# Side-chain swaps in an antibody against a Panacea domain protein

The binder, an antibody Fv, covers a patch of helices and loops on the antitoxin SocA-like Panacea domain-containing protein from Desulfovibrio desulfuricans. The patch mixes aromatic and charged side chains.

Target sequence: MNDKCKQIVANILNAIAYKKIKPTKIFLHKFIYFLSTQGVNVGFRFEPYTYGPYSFDLSSTLGSMAFWDEIVEKGTSVEAVNLDRYQATNPEELHNISENLDKFLTIIPASKLTFDNLERVGTALYCAEVLAKHGKEPTEDAVVEEFKAWKGKKYPEAAIKESYESLKKFLPSLQ

Starting design: VH: EVQLVESGGGLVQPGGSLRLSCAASEFIFSDYNMSWVRQAPGKGLEWVSVINKNSQTSYADSVKGRFTISRDNSKNTLYLQMNSLRAEDTGVYYCARLSLSYFAYWGQGTLVTVSS VL: DIQMTQSPSSLSASVGDRVTITCQASQDVDIFVNWYQQKPGKAPKLLIFDTSKLQTGVPSRFSASGSGTDFTFTISSLQPEDIATYYCHQAYGEKLTFGQGTRLEIK

Backbone model:
Amino acid sequence: MNDKCKQIVANILNAIAYKKIKPTKIFLHKFIYFLSTQGVNVGFRFEPYTYGPYSFDLSSTLGSMAFWDEIVEKGTSVEAVNLDRYQATNPEELHNISENLDKFLTIIPASKLTFDNLERVGTALYCAEVLAKHGKEPTEDAVVEEFKAWKGKKYPEAAIKESYESLKKFLPSLQ
Amino acid sequence: EVQLVESGGGLVQPGGSLRLSCAASEFIFSDYNMSWVRQAPGKGLEWVSVINKNSQTSYADSVKGRFTISRDNSKNTLYLQMNSLRAEDTGVYYCARLSLSYFAYWGQGTLVTVSS
Amino acid sequence: DIQMTQSPSSLSASVGDRVTITCQASQDVDIFVNWYQQKPGKAPKLLIFDTSKLQTGVPSRFSASGSGTDFTFTISSLQPEDIATYYCHQAYGEKLTFGQGTRLEIK
């Protein structure tokens, strides 16, 4: 159950706008999933889906915000229109989101926020978290094996390993 | 000042149909979300339906499939088509203009009576 | 659907009294609760929106607070003209629901 679904989305969109990033729906799903692994996210549930970890709660929240003209959904893009309603923003939460956005951008630079990179990194992250949840160390080989079990041959093994290497220092179970 | 004037209420038999209108003036109608709210005699307020400025809609479960909200921005008019009416649909129907999602301005209401 | 439960259903108070009405949501609605006044034979009137913000022209004796599931509406010093039924209303999602109302009378 999500207690602050619209407020946290508004804070995330504000942090993204400050960095001059134009988010897509897939970016929001993968970044918010990353936030949840870093201990800052309150609310959204994630499950494996067609393009990696996905939250139906987040999709529903975005739909409601679009219905009330708080955001515009145009194709895959999401644009803030009027977030003034969320003025009771926690400054520490905003700072924490912005700090983790910087971490995420070291994993996937802003110029490379493509569908494939987001899917691949998000999938690798989910595989690592599932391994850790079952008491297994999320090593490169273990993550690659789980990734291929999910995605088959969609990505070359070298690309999966590159994504893992970029994620490695942010995996909570290896810290 | 915002003005909302409902019309089209009246007496109708169960199973019948009725179309309500709300004439809007003194604001740019196409810029605002609009809603119908009803009140049975001696009872509380019950939200019926909302239409946003992009003509997307949402309905209370009690009326879904029977009622249709619509708008004609060229005529500054909100509509409620009510089909398969039941006795429990009896009440005063208010037109309301929303500020985002709260009912900032209300009409005076039109009475709908569903009785054999 | 999100249910809004108001307490009490009716209330009698004297002029000058502090009056408190509560509203409980069946799930977390964040800050998206509004309060309306309806006098007999009249359309409702918005008093307070987004938990605690006073609508333009509403006297300062009206206030409200809360978050999540528990919301409170207060009249600090009841006036004769405050005889009305008061409604809370949640606007979190695309379905908008009212509380059942609180009838306020003067002793």

All structures here, and the direction of every binding change, come from computation and are unconfirmed by measurement. H: and L: mark the binder's heavy and light chains, and unprefixed residues belong to the target. Numbering runs sequentially along each chain, not by an antibody scheme.

At the start, CDR-H2, CDR-H3 and CDR-L3 surround Phe67 and Trp68. L:Phe32 rests against Arg85 and Tyr86, while L:Asp50 pairs with Arg85 and H:Lys53 with Asp69. Each candidate modifies the best design so far and is compared with it.

## Candidate 1: H:F103L and L:E94Q

These swaps are predicted to boost binding, and both are kept. H:103, in CDR-H3, makes no lasting target contact with either side chain. In CDR-L3, L:Gln94 lies against Phe67 as the glutamate did, and a neutral amide may suit that aromatic neighbour better. L:Asp30 also gains a hydrogen bond to the Gln7 backbone.

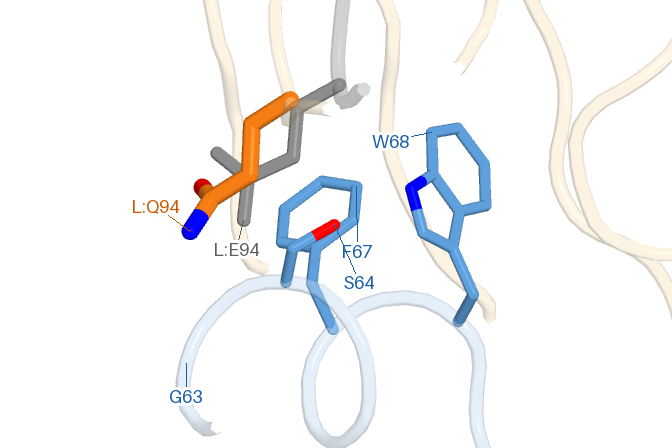
L:E94Q near Ser64, Phe67 and Trp68, with the old side chain gray, the new one orange and target residues blue. In every panel, a dashed line is a polar contact in that particular model; the text counts only contacts that most of the models share.

## Candidate 2: H:Y102R and L:I31L

Predicted binding diminishes sharply, and the pair is dropped. H:Tyr102 in CDR-H3 and L:Ile31 in CDR-L1 only graze Arg85 beforehand. Placing another arginine nearby could cause repulsion, but the variant has no reliable modelled placement, so this remains a guess.

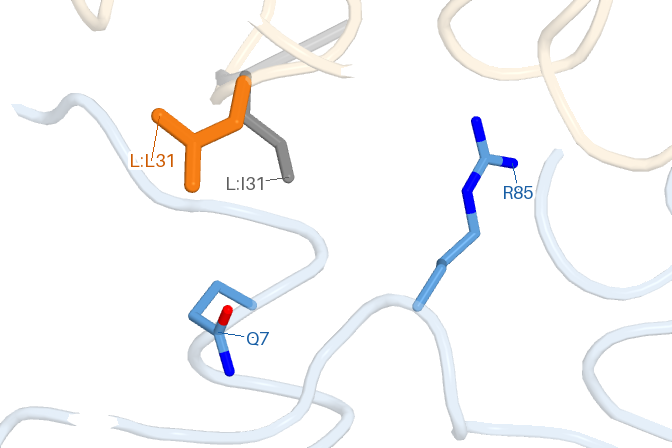
L:I31L overlaid on the earlier design's pose, with Gln7 and Arg85.

## Candidate 3: H:Q56S and L:F32W

This combination is expected to diminish binding greatly and is set aside. Before the swaps, H:Gln56 in CDR-H2 meets Phe67, and L:Phe32 in CDR-L1 nestles against Lys6, Arg85 and Tyr86. Serine may be too short and tryptophan too bulky, though the new complex is too uncertain to tell.

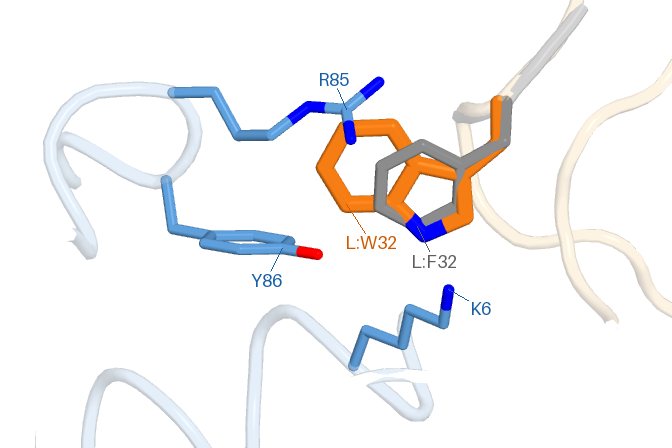
L:F32W overlaid on the earlier design's pose, with Lys6, Arg85 and Tyr86.

## Candidate 4: H:S101T and L:D28R

A boost in binding is predicted, making this the best design so far. In CDR-H3, H:Thr101 preserves serine's Trp68 contact and hydrogen bond to Arg85, and now also presses against Arg85, plausibly through its extra methyl group.

In CDR-L1, L:Asp28 sat close to the like-charged Asp3. Arginine removes that pairing, reaches Met1 and hydrogen-bonds to the backbones of Asn2 and Gly43. L:Ile31 also picks up Lys4. Either swap could account for the gain.

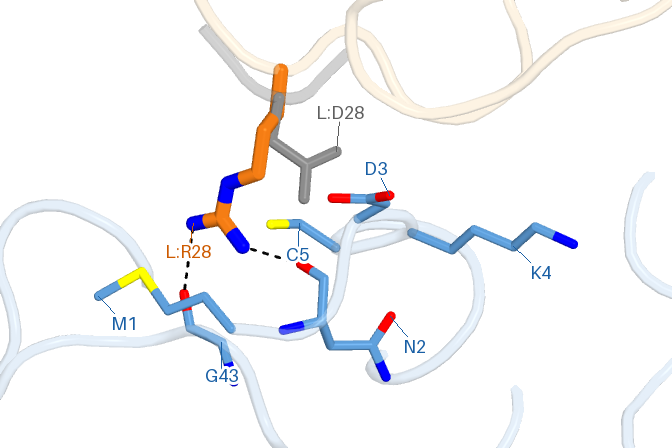
L:D28R with Met1, Asn2, Asp3 and Gly43.

## Candidate 5: L:R28N and L:D50E

Together these are predicted to diminish binding, so neither stays. L:Asn28 touches Asp3 but gives up arginine's contacts with Met1, Asn2 and Gly43. In CDR-L2, L:Glu50 retains the Arg85 salt bridge, and L:Ser67 gains a hydrogen bond to Asp3. The shorter reach at L:28 seems the likelier cost.

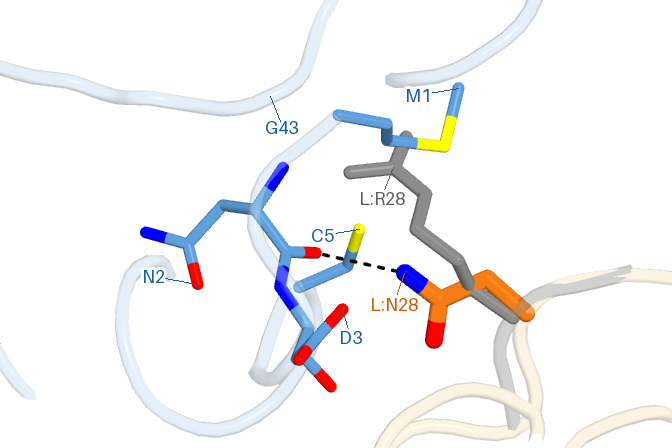
L:R28N with Met1, Asn2, Asp3 and Gly43.

## Candidate 6: L:R28P and L:Y92F

Modelled binding diminishes, and the swaps are discarded. Proline has no hydrogen-bond donor and holds no stable target contact at L:28. In CDR-L3, L:Phe92 keeps the Lys6 contact and the backbone hydrogen bonds to Lys6 and Ser64, and adds contact with Cys5. Lacking tyrosine's hydroxyl, it loses the hydrogen bond to Thr61.

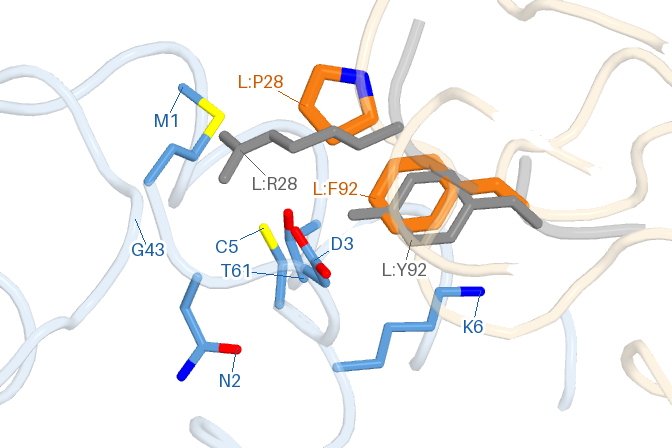
L:Y92F and L:R28P with Asn2, Cys5, Lys6, Gly43 and Thr61.

## Candidate 7: L:R28D and L:Y92A

The prediction is greatly diminished binding, and the pair is rejected. L:Asp28 trades arginine's contacts for a negative charge beside Asp3. Of tyrosine's interactions, L:Ala92 retains only the backbone hydrogen bond to Lys6, and L:Asp30 lets go of Gln7. Repulsion and the missing ring probably compound each other.

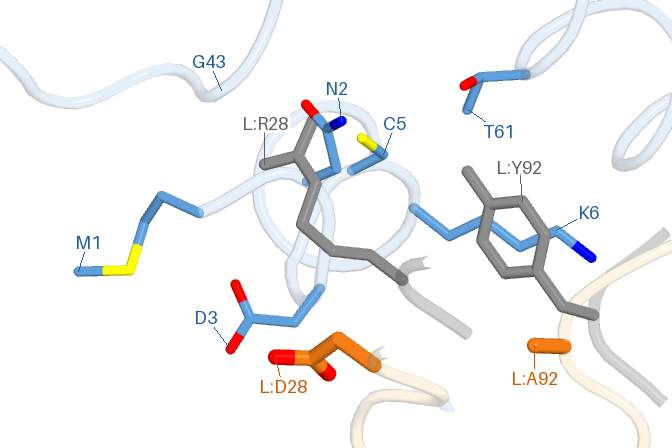
L:Y92A and L:R28D with Asp3, Lys6 and Thr61.

## Candidate 8: L:D50N and L:L96I

These swaps are predicted to diminish binding steeply and go no further. Neutral asparagine cannot reproduce the salt bridge from L:Asp50 to Arg85. Isoleucine branches closer to the backbone than L:Leu96, which lies against Trp68 in CDR-L3. Either change might matter, but no dependable arrangement of the complex emerges.

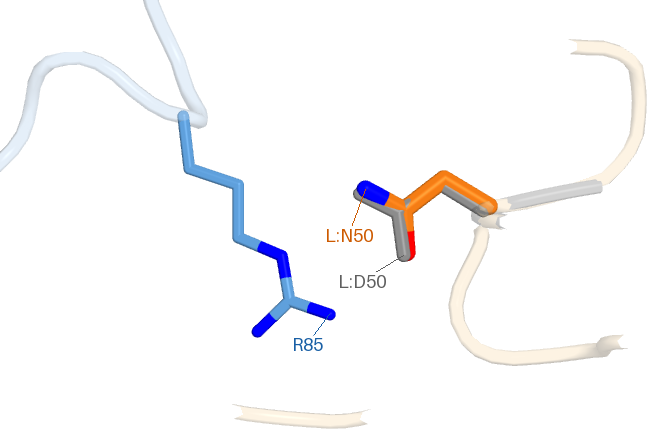
L:D50N overlaid on the earlier design's pose, with Arg85.

## Candidate 9: H:T101S and L:Q94E

Restoring these starting residues is expected to diminish binding, so threonine and glutamine remain. H:Ser101 still touches Trp68 and hydrogen-bonds to Arg85, but loses the snug fit against that arginine. L:Glu94 returns a charge to the side of Phe67. The result agrees with candidates 1 and 4 without isolating either position.

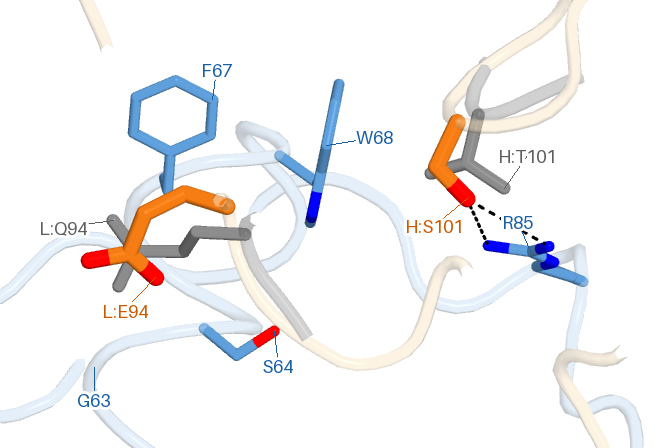
L:Q94E and H:T101S with Phe67, Trp68 and Arg85.

## Candidate 10: H:I28T and L:V29G

Computed binding gets a boost, and both swaps carry forward. Neither old residue engages the target steadily. H:Thr28 in CDR-H1 stays clear too, while L:Gly29 only brushes Asp3.

The neighbours change more. L:Arg28 exchanges its hydrogen bonds to Asn2 and Gly43 for a salt bridge with Asp3. L:Ile31 reaches Tyr86 and H:Leu100 reaches Asn82, while H:Asn33 leaves Trp68. Glycine's flexibility may let CDR-L1 settle differently.

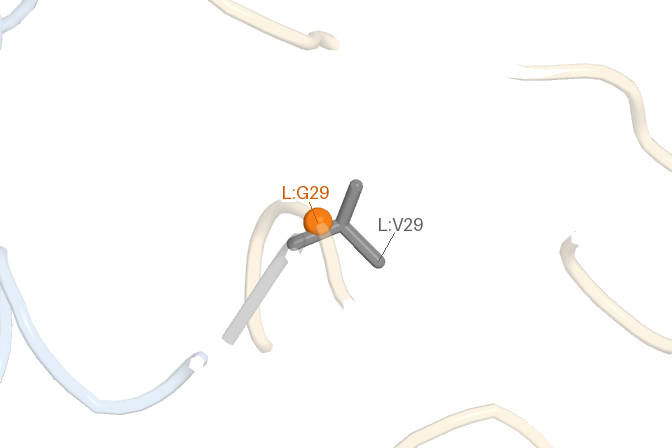
L:V29G, with no target residue close enough to be drawn.

## Candidate 11: L:I31W and L:D50H

Binding is predicted to diminish markedly, and neither swap is adopted. Despite its size, L:Trp31 loses isoleucine's contacts with Asp3 and Tyr86. L:His50 still lies against Arg85 but forms no salt bridge, and H:Leu98 loses Trp68. Proximity to Arg85 appears a poor substitute for opposite charge.

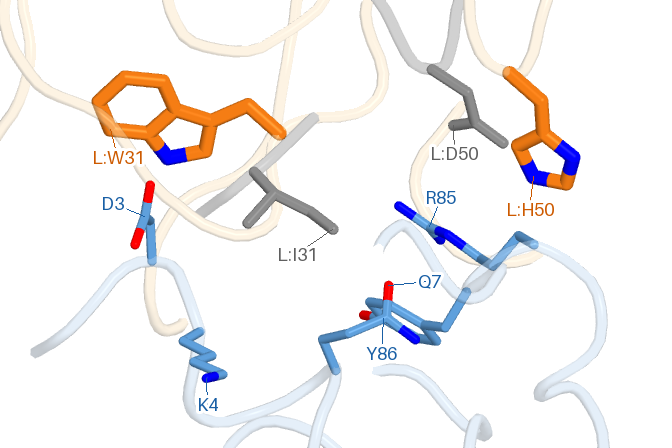
L:I31W and L:D50H with Asp3, Arg85 and Tyr86.

## Candidate 12: L:R28S and L:D50Y

This pair greatly diminishes predicted binding and is abandoned. L:Ser28 only skims Met1, Asn2 and Asp3, while L:Tyr50 leans on Arg85 with no charge to offer. Losing the salt bridges to Asp3 and Arg85 together is a plausible cause.

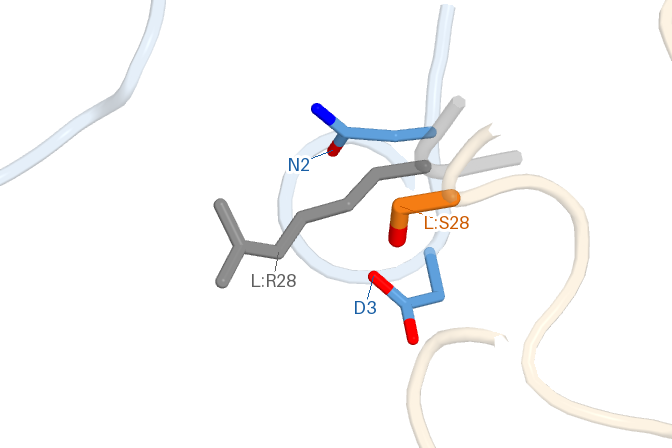
L:R28S with Asn2 and Asp3.

## Candidate 13: L:K95R and L:L96M

These CDR-L3 swaps are predicted to boost binding and join the best design so far. L:Arg95, like the lysine, has only marginal contact with Trp68. L:Met96 takes over leucine's place against that ring, where its flexible chain may fit more easily.

Farther away, L:Asp30 gains contact with Lys4 and hydrogen bonds to the Cys5 and Lys6 backbones, while L:Ile31 loses Tyr86. The local contacts do not explain this shift.

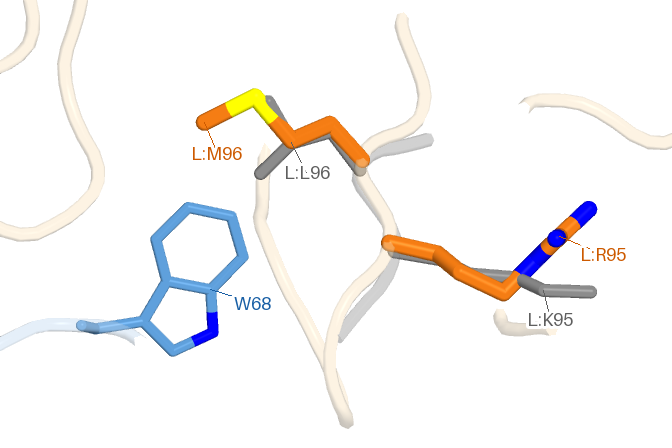
L:L96M and L:K95R with Trp68.

## Candidate 14: H:S58I and L:R28M

Diminished binding is predicted, so both are left behind. In CDR-H2, H:Ile58 meets Phe67 and Trp68 where serine hardly reached Phe67, but L:Gln94 loses its own Phe67 contact. L:Met28 touches Asp3 without a salt bridge. The added hydrophobic contact apparently does not offset these losses.

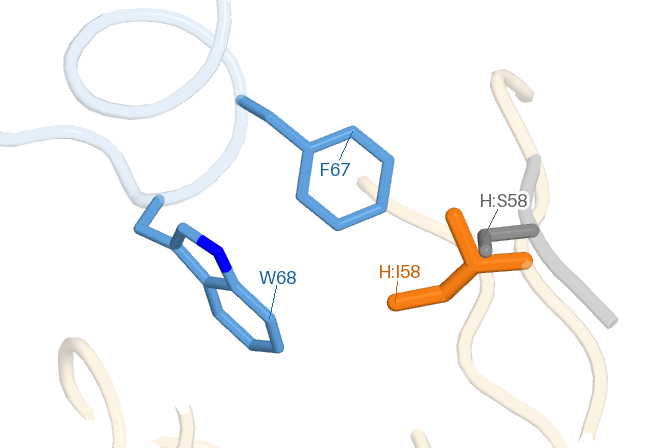
H:S58I with Phe67 and Trp68.

## Candidate 15: H:K53V and L:R95K

The swaps are expected to diminish binding and are not retained. In CDR-H2, short, nonpolar H:Val53 scarcely reaches Asp69, which lysine lay against, and H:Leu100 loses Asp69 too. L:Lys95 remains marginal at Trp68, yet the L:Asp30 hydrogen bonds to Cys5 and Lys6 vanish. They appeared alongside L:Arg95, hinting at an indirect role for it.

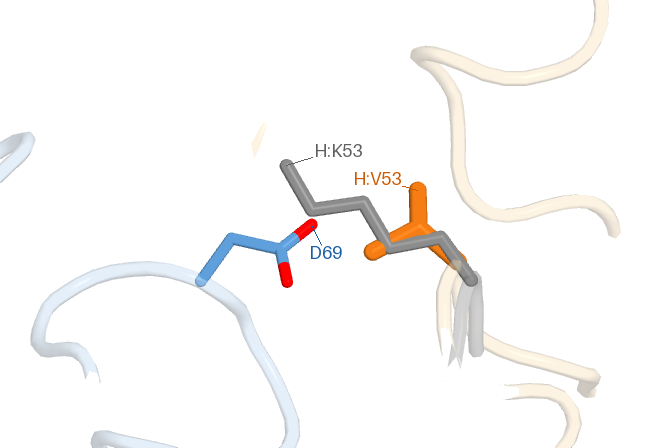
H:K53V with Asp69.

## Candidate 16: L:R28D and L:Q94E

Returning to these acidic residues is predicted to diminish binding, and the pair is dropped. L:Asp28 forfeits the Asp3 salt bridge and only grazes Lys4. L:Glu94 keeps Phe67 and adds contact with Ser64, including a hydrogen bond to its backbone, so the lost charge pairing is the more visible cost.

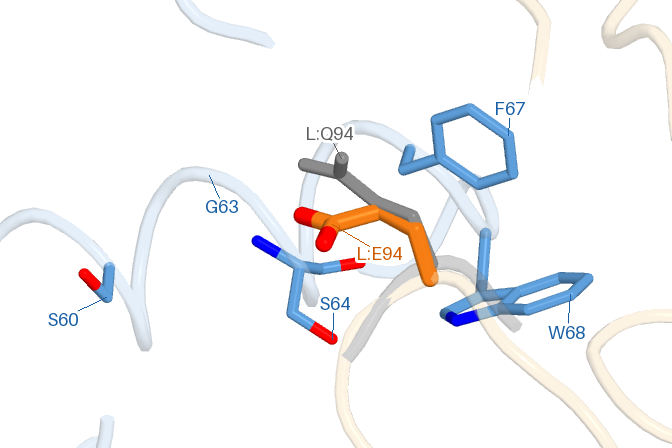
L:Q94E with Ser64, Phe67 and Trp68.

## The final design

Candidate 13 is the best overall, with a confidently modelled interface and predicted binding far better than at the start. It carries H:I28T, H:S101T, H:F103L, L:D28R, L:V29G, L:E94Q, L:K95R and L:L96M.

Final design: VH: EVQLVESGGGLVQPGGSLRLSCAASEFTFSDYNMSWVRQAPGKGLEWVSVINKNSQTSYADSVKGRFTISRDNSKNTLYLQMNSLRAEDTGVYYCARLSLTYLAYWGQGTLVTVSS VL: DIQMTQSPSSLSASVGDRVTITCQASQRGDIFVNWYQQKPGKAPKLLIFDTSKLQTGVPSRFSASGSGTDFTFTISSLQPEDIATYYCHQAYGQRMTFGQGTRLEIK

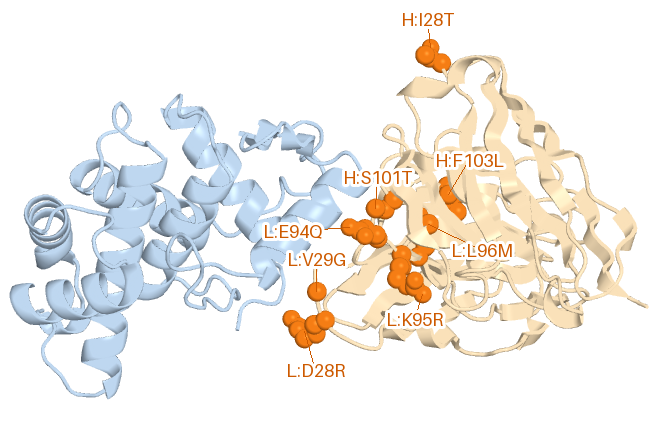
The whole final complex, with the target pale blue, the binder pale orange and side chains that differ from the start as orange spheres.

## What this target wants

Every swap comes paired with another, so preferences at single positions are inferences.

The predictions favor uncharged side chains around Phe67 and Trp68: H:Val50, H:Gln56, H:Leu98, L:Gln94 and L:Met96. Arg85 is best served by an acid at L:50, threonine's hydroxyl and methyl at H:101, and L:Phe32, which also meets Tyr86. Asp69 suits the long, basic H:Lys53.

Near the target's N-terminus, the predictions favor arginine at L:28 facing Asp3, flexible glycine beside it, and L:Asp30 hydrogen-bonding to the backbone from Cys5 to Gln7. Tyrosine at L:92 and arginine at L:95 also belong to the preferred combination.

They disfavor an acid at L:28 and the loss of negative charge at L:50. Tryptophan at L:31 or L:32, arginine at H:102 and alanine at L:92 each appear only in candidates with much weaker predicted binding.